The target is the host attachment protein from Rhodobacterales, and the sequence used may represent one domain of it.

Target sequence: MKRMQKGAYALIADGARALLVENIGTALAPELAVIRREEQENPPSGAQGTDKPGRMPDPGQGQRSAVENTDWHQLAEDRFAAGIAEMLGKLAQKGAFREIILVAPPKTLAELREKMPGAVRDRVVAEINKDLTGMPLDKIGVRIKEILDEMSG

The binding site spans several strands and their neighbouring loops and helices, and mixes hydrophobic and charged side chains. The binder is a 122-residue nanobody, numbered sequentially along its chain rather than by an antibody scheme.

Starting design: QVQLQESGGGLVQAGGSLRLSCAASGNISNIYRMGWYRQAPGKEREFVASIYSDGDTDYADSVKGRFTISRDNAKNTVYLQMNSLKPEDTAVYYCAVVIYTRGRHPTLTDYWGQGTQVTVSS

Modelled complex:
């Protein structure tokens, strides 16, 4: 049975934003508290606004062409996912969490799966294919519980 | 901010006991969780035991039945009673404290001690 237990982590992310939280409530009445928030400054065109770079290297200059801009955005998203995977790896190594739920769109989940260390992968108890990064924190917990209940029947 | 003072480590023969202590001081009015972690040479740091503000405890499978975590709220101190020690328990033991900060976005911040060496000789 998949549930977000007390003490479980959840990563709520897309290609530009990530929120790492812990359930400090119960599985039946989750209550989320923030451990870390990350954003990259250079999201895809038409994406959500952002004004702070994450852990990605600063590209320095503006874009030169559509092809170069496309490649740079993909590189920035790859670096963002790699940074998240590295952060989770360090936290897993320190024993900061025993269980984690990944909540992200399909592309972001695939990138995270590819880049995360085995120590993190072994602690993943569920993956939720949704972008909840725009949702208020108190609603995210309720939404995760609803989704997990539907997956478990 | 938050200061952690660990004590109680040392050398002990297999089958013996030790009691680790970790006193927290500073801005500690909202402790959510206190715990113990350990790291043996060449290995990853691993979870040992934790105790939550509501009194709930959690233990790694490798220490269940031998180790007991407890806390003294008046002293903001967490203890790890380690019985039936094995050479495999040899490690640096780290105290960790997680502070809950209330606000529009409730947050958790962890603080770590410097570690205390536990050595179990066969």
């Amino acid at each position: 049975m998949k549930r977000m237990q007390k003490g479980a982590y959840a990563l709520i992310a897309d290609g530009a934003r990530a929120l790492l939280v812990e359930n400090i409530g119960t599985a039946l009445a989750p209550e989320l508290a923030v451990i870390r928030r990350e954003e990259q400054e250079n999201p895809p065109s038409g994406a959500q606004g952002t004004d702070k770079p994450g852990r990605m290297p600063d590209p320095g200059q503006g874009q030169r062409s559509a092809v170069e801009n496309t490649d740079w955005h993909q590189l920035a998203e790859d670096r963002f996912a790699a940074g998240i995977a590295e952060m989770l790896g360090k936290l897993a190594q320190k024993g900061a969490f025993r269980e984690i739920i990944l909540v992200a769109p399909p592309k972001t989940l695939a990138e995270l799966r590819e880049k995360m260390p085995g120590a993190v992968r072994d602690r993943v108890v569920a993956e939720i294919n949704k972008d909840l990064t725009g949702m208020p924190l108190d609603k995210i917990g309720v939404r995760i519980k609803e989704i997990l209940d539907e997956m478990s029947g | 901010q938050v200061q952690l003072q660990e004590s109680g480590g040392g050398l002990v023969q297999a089958g013996g006991s030790l009691r680790l202590s970790c006193a927290a001081s500073g801005n500690i009015s909202n402790i959510y969780r206190m715990g113990w972690y350990r790291q043996a040479p060449g290995k990853e740091r691993e979870f040992v035991a934790s105790i939550y503000s509501d009194g709930d405890t959690d233990y790694a499978d490798s220490v269940k039945g031998r180790f007991t975590i407890s806390r003294d709220n008046a002293k903001n101190t967490v203890y790890l009673q380690m019985n039936s020690l094995k050479p495999e328990d040899t490690a640096v033991y780290y105290c960790a404290v997680v502070i809950y900060t209330r606000g529009r976005h409730p947050t958790l911040t962890d603080y770590w001690g410097q570690g205390t060496q536990v050595t179990v000789s066969s």

All structures and outcomes are computed, and none has been confirmed by experiment.

In the starting design, the binder's CDR1 meets target Glu22 and Ile24, and its CDR2 forms salt bridges with target Lys6 and Arg98. CDR3 runs along the target strand containing Ala33 and Val34, while framework residues lie against target Gln93 to Gly95. Each mutant is made from the running best, initially the starting design, and compared with it. All mutations are in the binder.

The first mutant combines arginine 33 to alanine in CDR1 with threonine 107 to isoleucine in CDR3, and predicted affinity decreases sharply. Arg33 forms a salt bridge with target Glu22, and Thr107 rests against target Val34. The mutant cannot be placed reliably on the target. Loss of the charge pair is a plausible cause, but the two mutations are not separated.

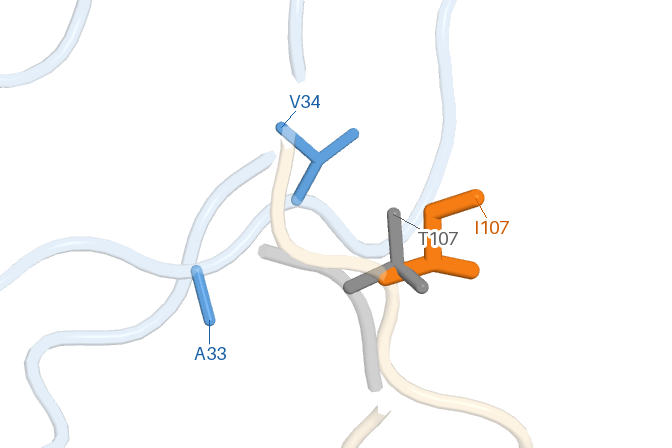
Threonine 107 to isoleucine is overlaid on the running best's pose near target Ala33 and Val34, with the old side chain gray, the new one orange and target residues blue. Only one of the repeated predictions is pictured each time, with dashes for its possible hydrogen bonds; some don't hold up in repeat predictions, and the text doesn't count them.

With tyrosine 32 to aspartate in CDR1, the nanobody is predicted to bind far worse. Tyr32 hydrogen-bonds to target Glu22 and lies against both it and target Ile24, whereas the mutant has no dependable binding mode. Aspartate probably suits neither neighbour, since it removes the ring and brings a negative charge close to another.

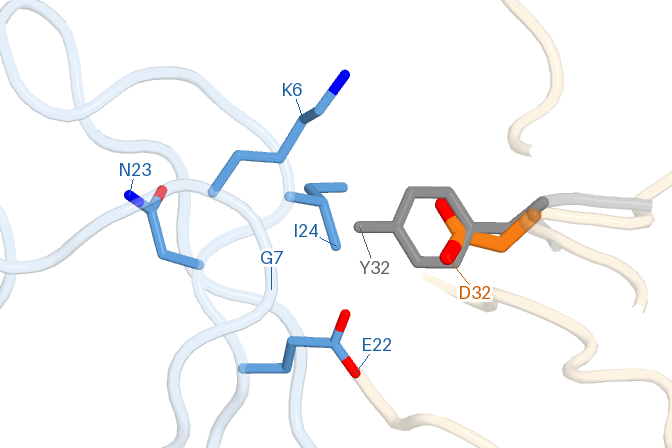
Tyrosine 32 to aspartate is overlaid on the running best's pose near target Glu22, Asn23 and Ile24.

Aspartate 58 to tyrosine in CDR2, together with leucine 108 to valine in CDR3, decreases predicted affinity. Tyr58 touches target Arg98 but cannot keep the salt bridge. Val108 retains backbone hydrogen bonding with target Val34, but trades leucine's contacts with target Glu22, Ile24 and Ala33 for target Ile35. Binder Tyr100 also gains contact with target Ala33. The shorter valine may fill this patch less well, although either mutation could contribute.

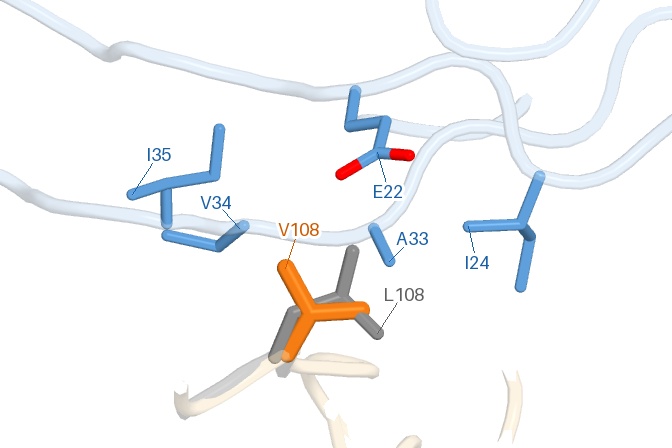
Leucine 108 to valine is shown with target Glu22, Ile24, Ala33, Val34 and Ile35.

Tyrosine 59 to phenylalanine in CDR2 and proline 106 to alanine in CDR3 leave predicted affinity about the same. Either aromatic residue at 59 only grazes target Arg98. Like proline, Ala106 contacts target Ala33 and hydrogen-bonds to target Val34 through the backbone, which suggests that the main chain matters more here than the ring.

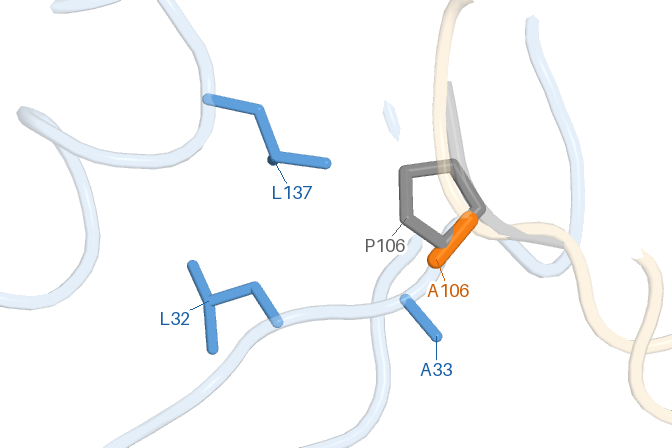
Proline 106 to alanine is shown with target Leu32, Ala33 and Leu137.

The mutant with aspartate 58 to phenylalanine alone is predicted to bind about as well as the running best. The salt bridge with target Arg98 disappears, and Phe58 merely brushes target Lys6. That bridge therefore seems dispensable, making Val108 the likelier, though unproven, cause of the earlier decrease.

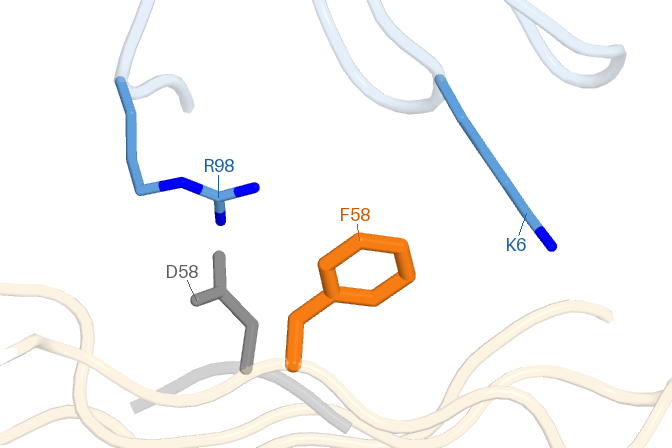
Aspartate 58 to phenylalanine is shown with target Lys6 and Arg98.

When tyrosine 52 to serine in CDR2 is paired with tyrosine 100 to threonine in CDR3, predicted affinity decreases greatly. Tyr52 lies against target Lys6 and Tyr100 against target Ile24, and the mutant's position on the target is uncertain. Small polar residues probably cannot cover these surfaces as the rings do, but the share of each mutation is unknown.

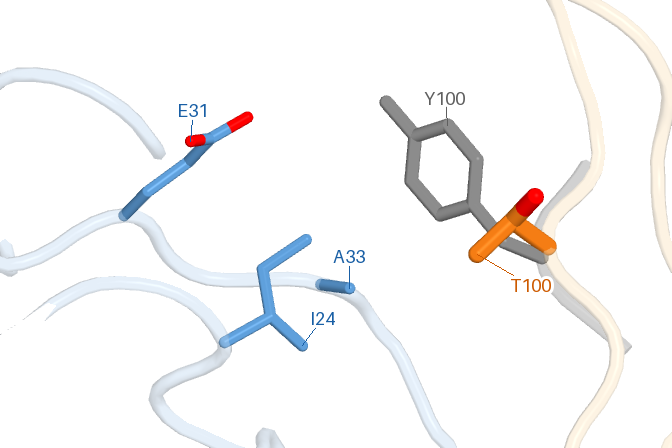
Tyrosine 100 to threonine is overlaid on the running best's pose near target Ile24, Glu31 and Ala33.

A mutant carrying tyrosine 52 to valine and aspartate 56 to proline, both in CDR2, is predicted to bind worse. Val52 makes no consistent contact with the target, and Pro56 only skims target Lys6, with which Asp56 forms a salt bridge. The lysine thus loses both a ring against its chain and a countercharge, and either loss could matter.

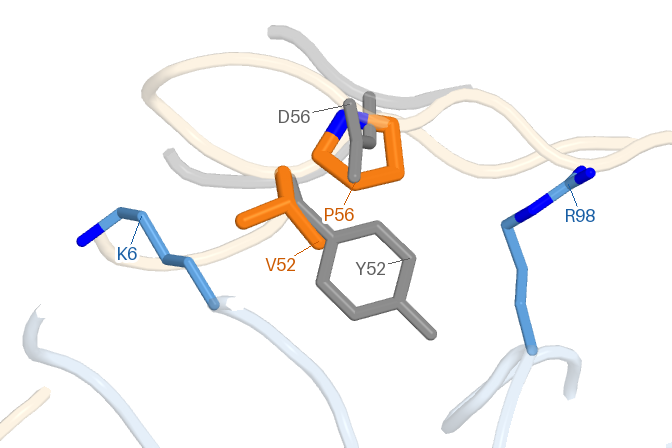
Tyrosine 52 to valine and aspartate 56 to proline are shown near target Lys6 and Arg98, with the earlier binder overlaid on the mutant's pose.

On its own, aspartate 56 to arginine decreases predicted affinity. Arg56 lies against target Lys6 and hydrogen-bonds to its backbone, but the salt bridge is gone. The new contacts apparently do not compensate for replacing an attractive charge with a repulsive one.

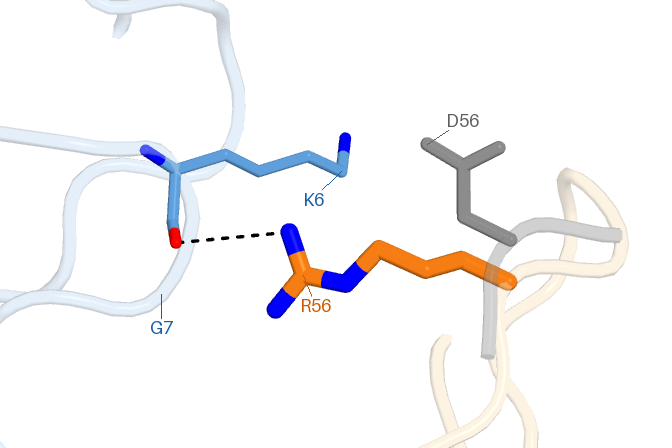
Aspartate 56 to arginine is shown with target Lys6 and Gly7.

Tyrosine 32 to lysine plus leucine 108 to tyrosine gives a large decrease in predicted affinity. Both original residues contact target Glu22 and Ile24, and no trustworthy complex emerges for the mutant. Lysine could in principle pair with the glutamate, but it lacks a flat ring, and tyrosine may be too bulky at 108. Neither effect is isolated.

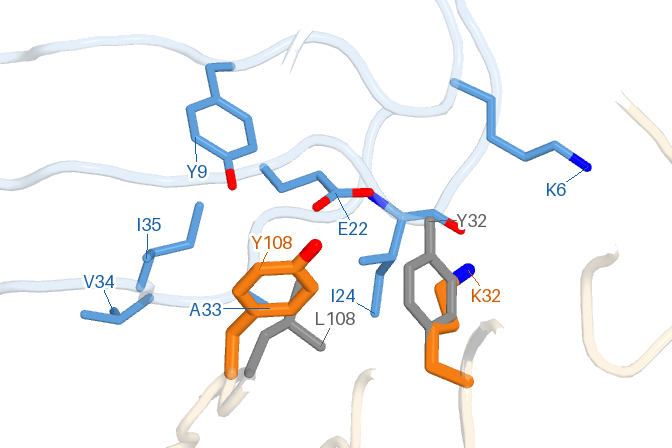
Tyrosine 32 to lysine and leucine 108 to tyrosine are overlaid on the running best's pose near target Glu22, Ile24, Ala33 and Val34.

With tyrosine 100 to tryptophan and histidine 105 to leucine, both in CDR3, the design is predicted to bind worse. Trp100 keeps the contact with target Ile24 and adds target Glu31. His105 only just reaches target Arg37, whereas Leu105 settles against target Val34 and Leu137. These added contacts do not explain the decrease.

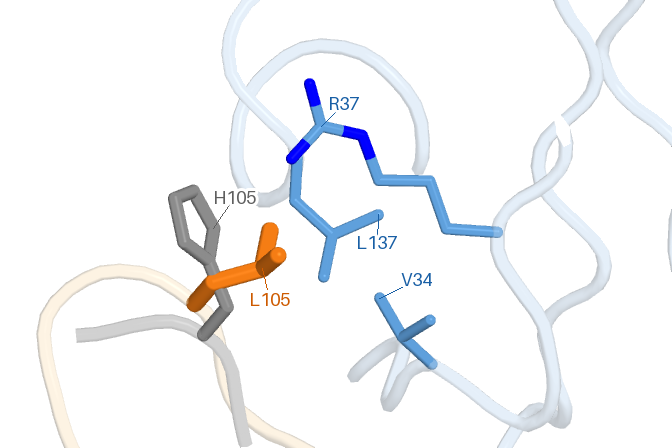
Histidine 105 to leucine is shown with target Val34, Arg37 and Leu137.

Combining arginine 33 to histidine with aspartate 58 to asparagine decreases predicted affinity steeply. The mutations remove the charges that pair with target Glu22 and Arg98, respectively, and the mutant's placement is unreliable. Because phenylalanine is tolerated at 58, the loss of Arg33 is the more probable cause, although that position is never changed alone.

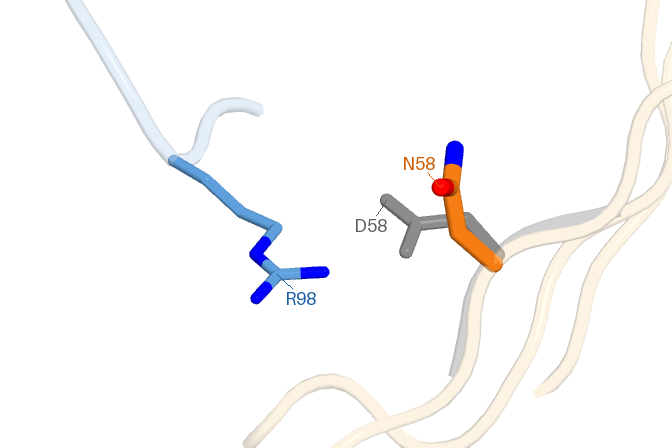
Aspartate 58 to asparagine is overlaid on the running best's pose near target Arg98.

For histidine 105 to glutamate, predicted affinity increases greatly. In place of histidine's marginal contact, Glu105 forms a salt bridge with target Arg37 and lies against target Val34. Glutamate appears to suit both, offering a carboxylate to the arginine and methylene groups to the valine. This mutant becomes the running best, and Glu105 is carried forward.

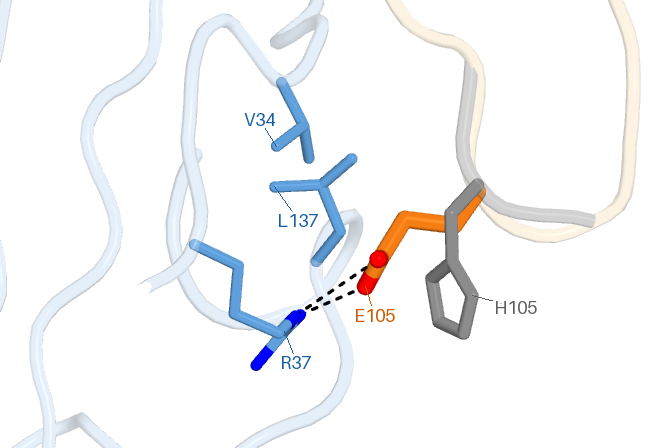
Histidine 105 to glutamate is shown with target Val34, Arg37 and Leu137.

Tyrosine 32 to arginine with glutamate 105 to glycine is predicted to bind much worse. Tyr32 now contacts only target Ile24. Arg32 keeps that contact, hydrogen-bonds to the same residue's backbone and forms a salt bridge with target Glu22. Gly105, however, loses hold of target Val34 and Arg37. Binder Thr107 also leaves target Val34, while binder Tyr100 and Pro106 gain contact with target Ala33. Losing Glu105 plausibly outweighs the additions, though Arg32 may carry its own cost.

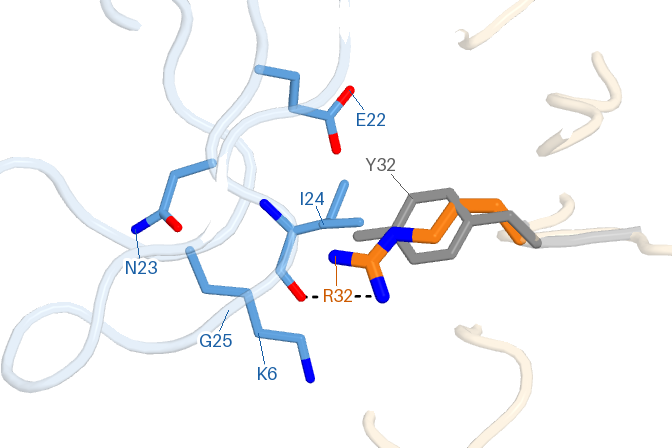
Tyrosine 32 to arginine is shown with target Glu22, Asn23 and Ile24.

Predicted affinity decreases with aspartate 58 to glutamate and leucine 108 to isoleucine. Glu58 preserves the salt bridge with target Arg98, and Ile108 keeps leucine's contacts while adding target Ile35. Elsewhere, binder Tyr32 gains a hydrogen bond to the backbone of target Ile24, and framework Arg45 loses its backbone hydrogen bond with target Gln93. The contacts offer no clear explanation.

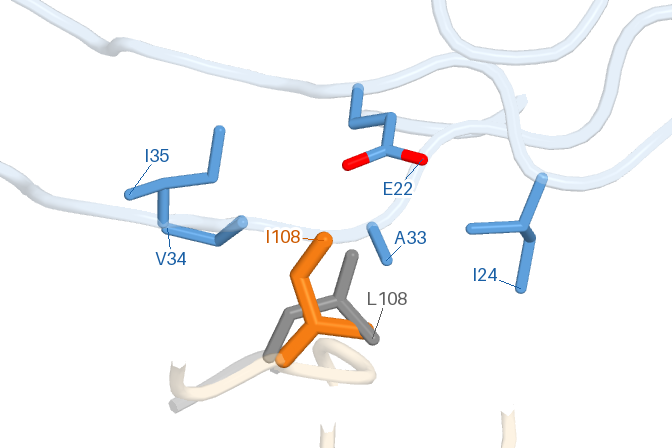
Leucine 108 to isoleucine is shown with target Glu22, Ile24, Ala33, Val34 and Ile35.

The tyrosine 52 to lysine mutant is predicted to bind worse. Lys52 makes only glancing contact with target Lys6 and Glu22, and binder Asp56 loses its salt bridge with that lysine. Binder Arg45 loses its hydrogen bond with target Gln93 and binder Phe47 leaves target Arg98, while binder Glu44 and Pro106 gain contact with target Gln93 and Ala33, respectively. Replacing the ring with a positive charge probably unsettles the arrangement around target Lys6.

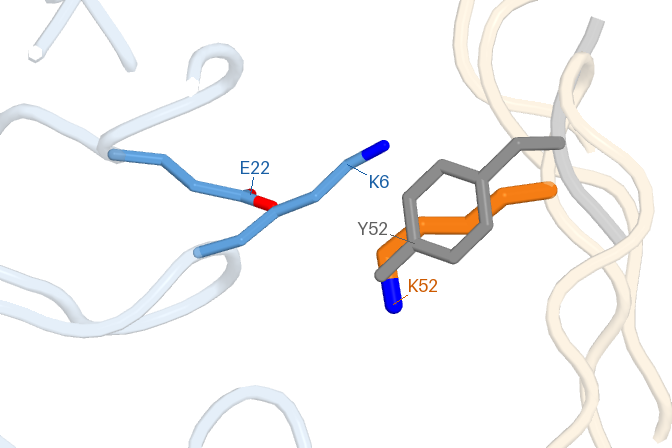
Tyrosine 52 to lysine is shown with target Lys6 and Glu22.

Leucine 108 to phenylalanine produces a large decrease in predicted affinity. Leu108 sits among target Glu22, Ile24 and Ala33, with its backbone bonded to target Val34, and the mutant finds no convincing fit. As with tyrosine at this position, a rigid ring may crowd the patch and disturb the backbone pairing.

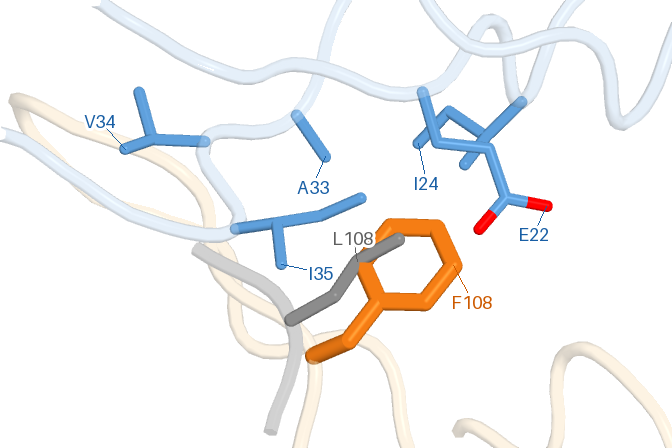
Leucine 108 to phenylalanine is shown with target Glu22, Ile24, Ala33, Val34 and Ile35.

Changing tyrosine 52 to isoleucine decreases predicted affinity. Ile52 still touches target Lys6, but framework Tyr37 loses target Gly95, and framework Arg45 loses target Gln93 and Lys94. Binder Tyr100 and Pro106 gain contact with target Ala33. Hydrophobicity alone seems insufficient at 52, where the tyrosine ring may help set the nanobody's orientation.

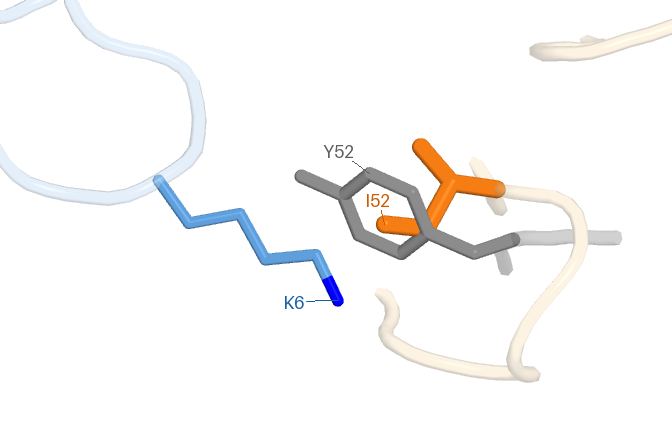
Tyrosine 52 to isoleucine is shown with target Lys6.

With tyrosine 100 to leucine and aspartate 110 to tyrosine, both in CDR3, the nanobody is predicted to bind better. Leu100 maintains the contact with target Ile24. Asp110 scarcely reaches target Lys94, whereas Tyr110 hydrogen-bonds to target Tyr9 and Glu22 and rests against target Tyr9 and Ile35. Binder Arg102 gains a salt bridge with target Glu31, and binder Glu105 and Pro106 gain contact with target Leu137 and Ala33, respectively, while binder Thr107 leaves target Val34. Tyrosine's ring and hydroxyl appear well matched to this partly polar surface, but the increase can be credited only to the pair. Both mutations are kept.

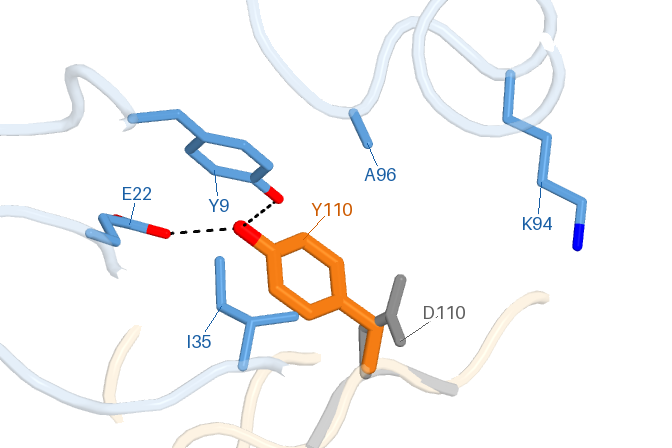
Aspartate 110 to tyrosine is shown with target Tyr9, Glu22, Ile35 and Lys94.

This last mutant is the best design overall, carrying tyrosine 100 to leucine, histidine 105 to glutamate and aspartate 110 to tyrosine. It is predicted to bind far better than the starting design, with a confidently modelled interface.

Final design: QVQLQESGGGLVQAGGSLRLSCAASGNISNIYRMGWYRQAPGKEREFVASIYSDGDTDYADSVKGRFTISRDNAKNTVYLQMNSLKPEDTAVYYCAVVILTRGREPTLTYYWGQGTQVTVSS

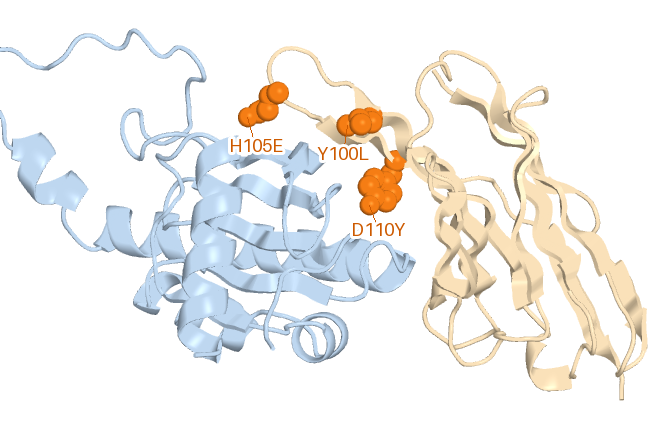
The whole final complex is shown with the target pale blue, the binder pale orange and the side chains that differ from the start as orange spheres.

For this target, the predictions favor a CDR3 that pairs its backbone with target Val34 through positions 106 and 108, with leucine at 108 and a glutamate at 105 to meet target Arg37. They favor Leu100 and Tyr110 as a pair, covering target Ile24 and the surface around target Tyr9, Glu22 and Ile35. Outside CDR3, they support keeping binder Tyr32 against target Ile24, binder Tyr52 and an acidic residue at 56 around target Lys6, and probably binder Arg33 opposite target Glu22. Binder positions 58, 59 and 106 tolerate some change. The predictions disfavor aromatic bulk at 108, a negative charge at 32, a positive charge at 52 or 56, and aliphatic replacements for the ring at 52.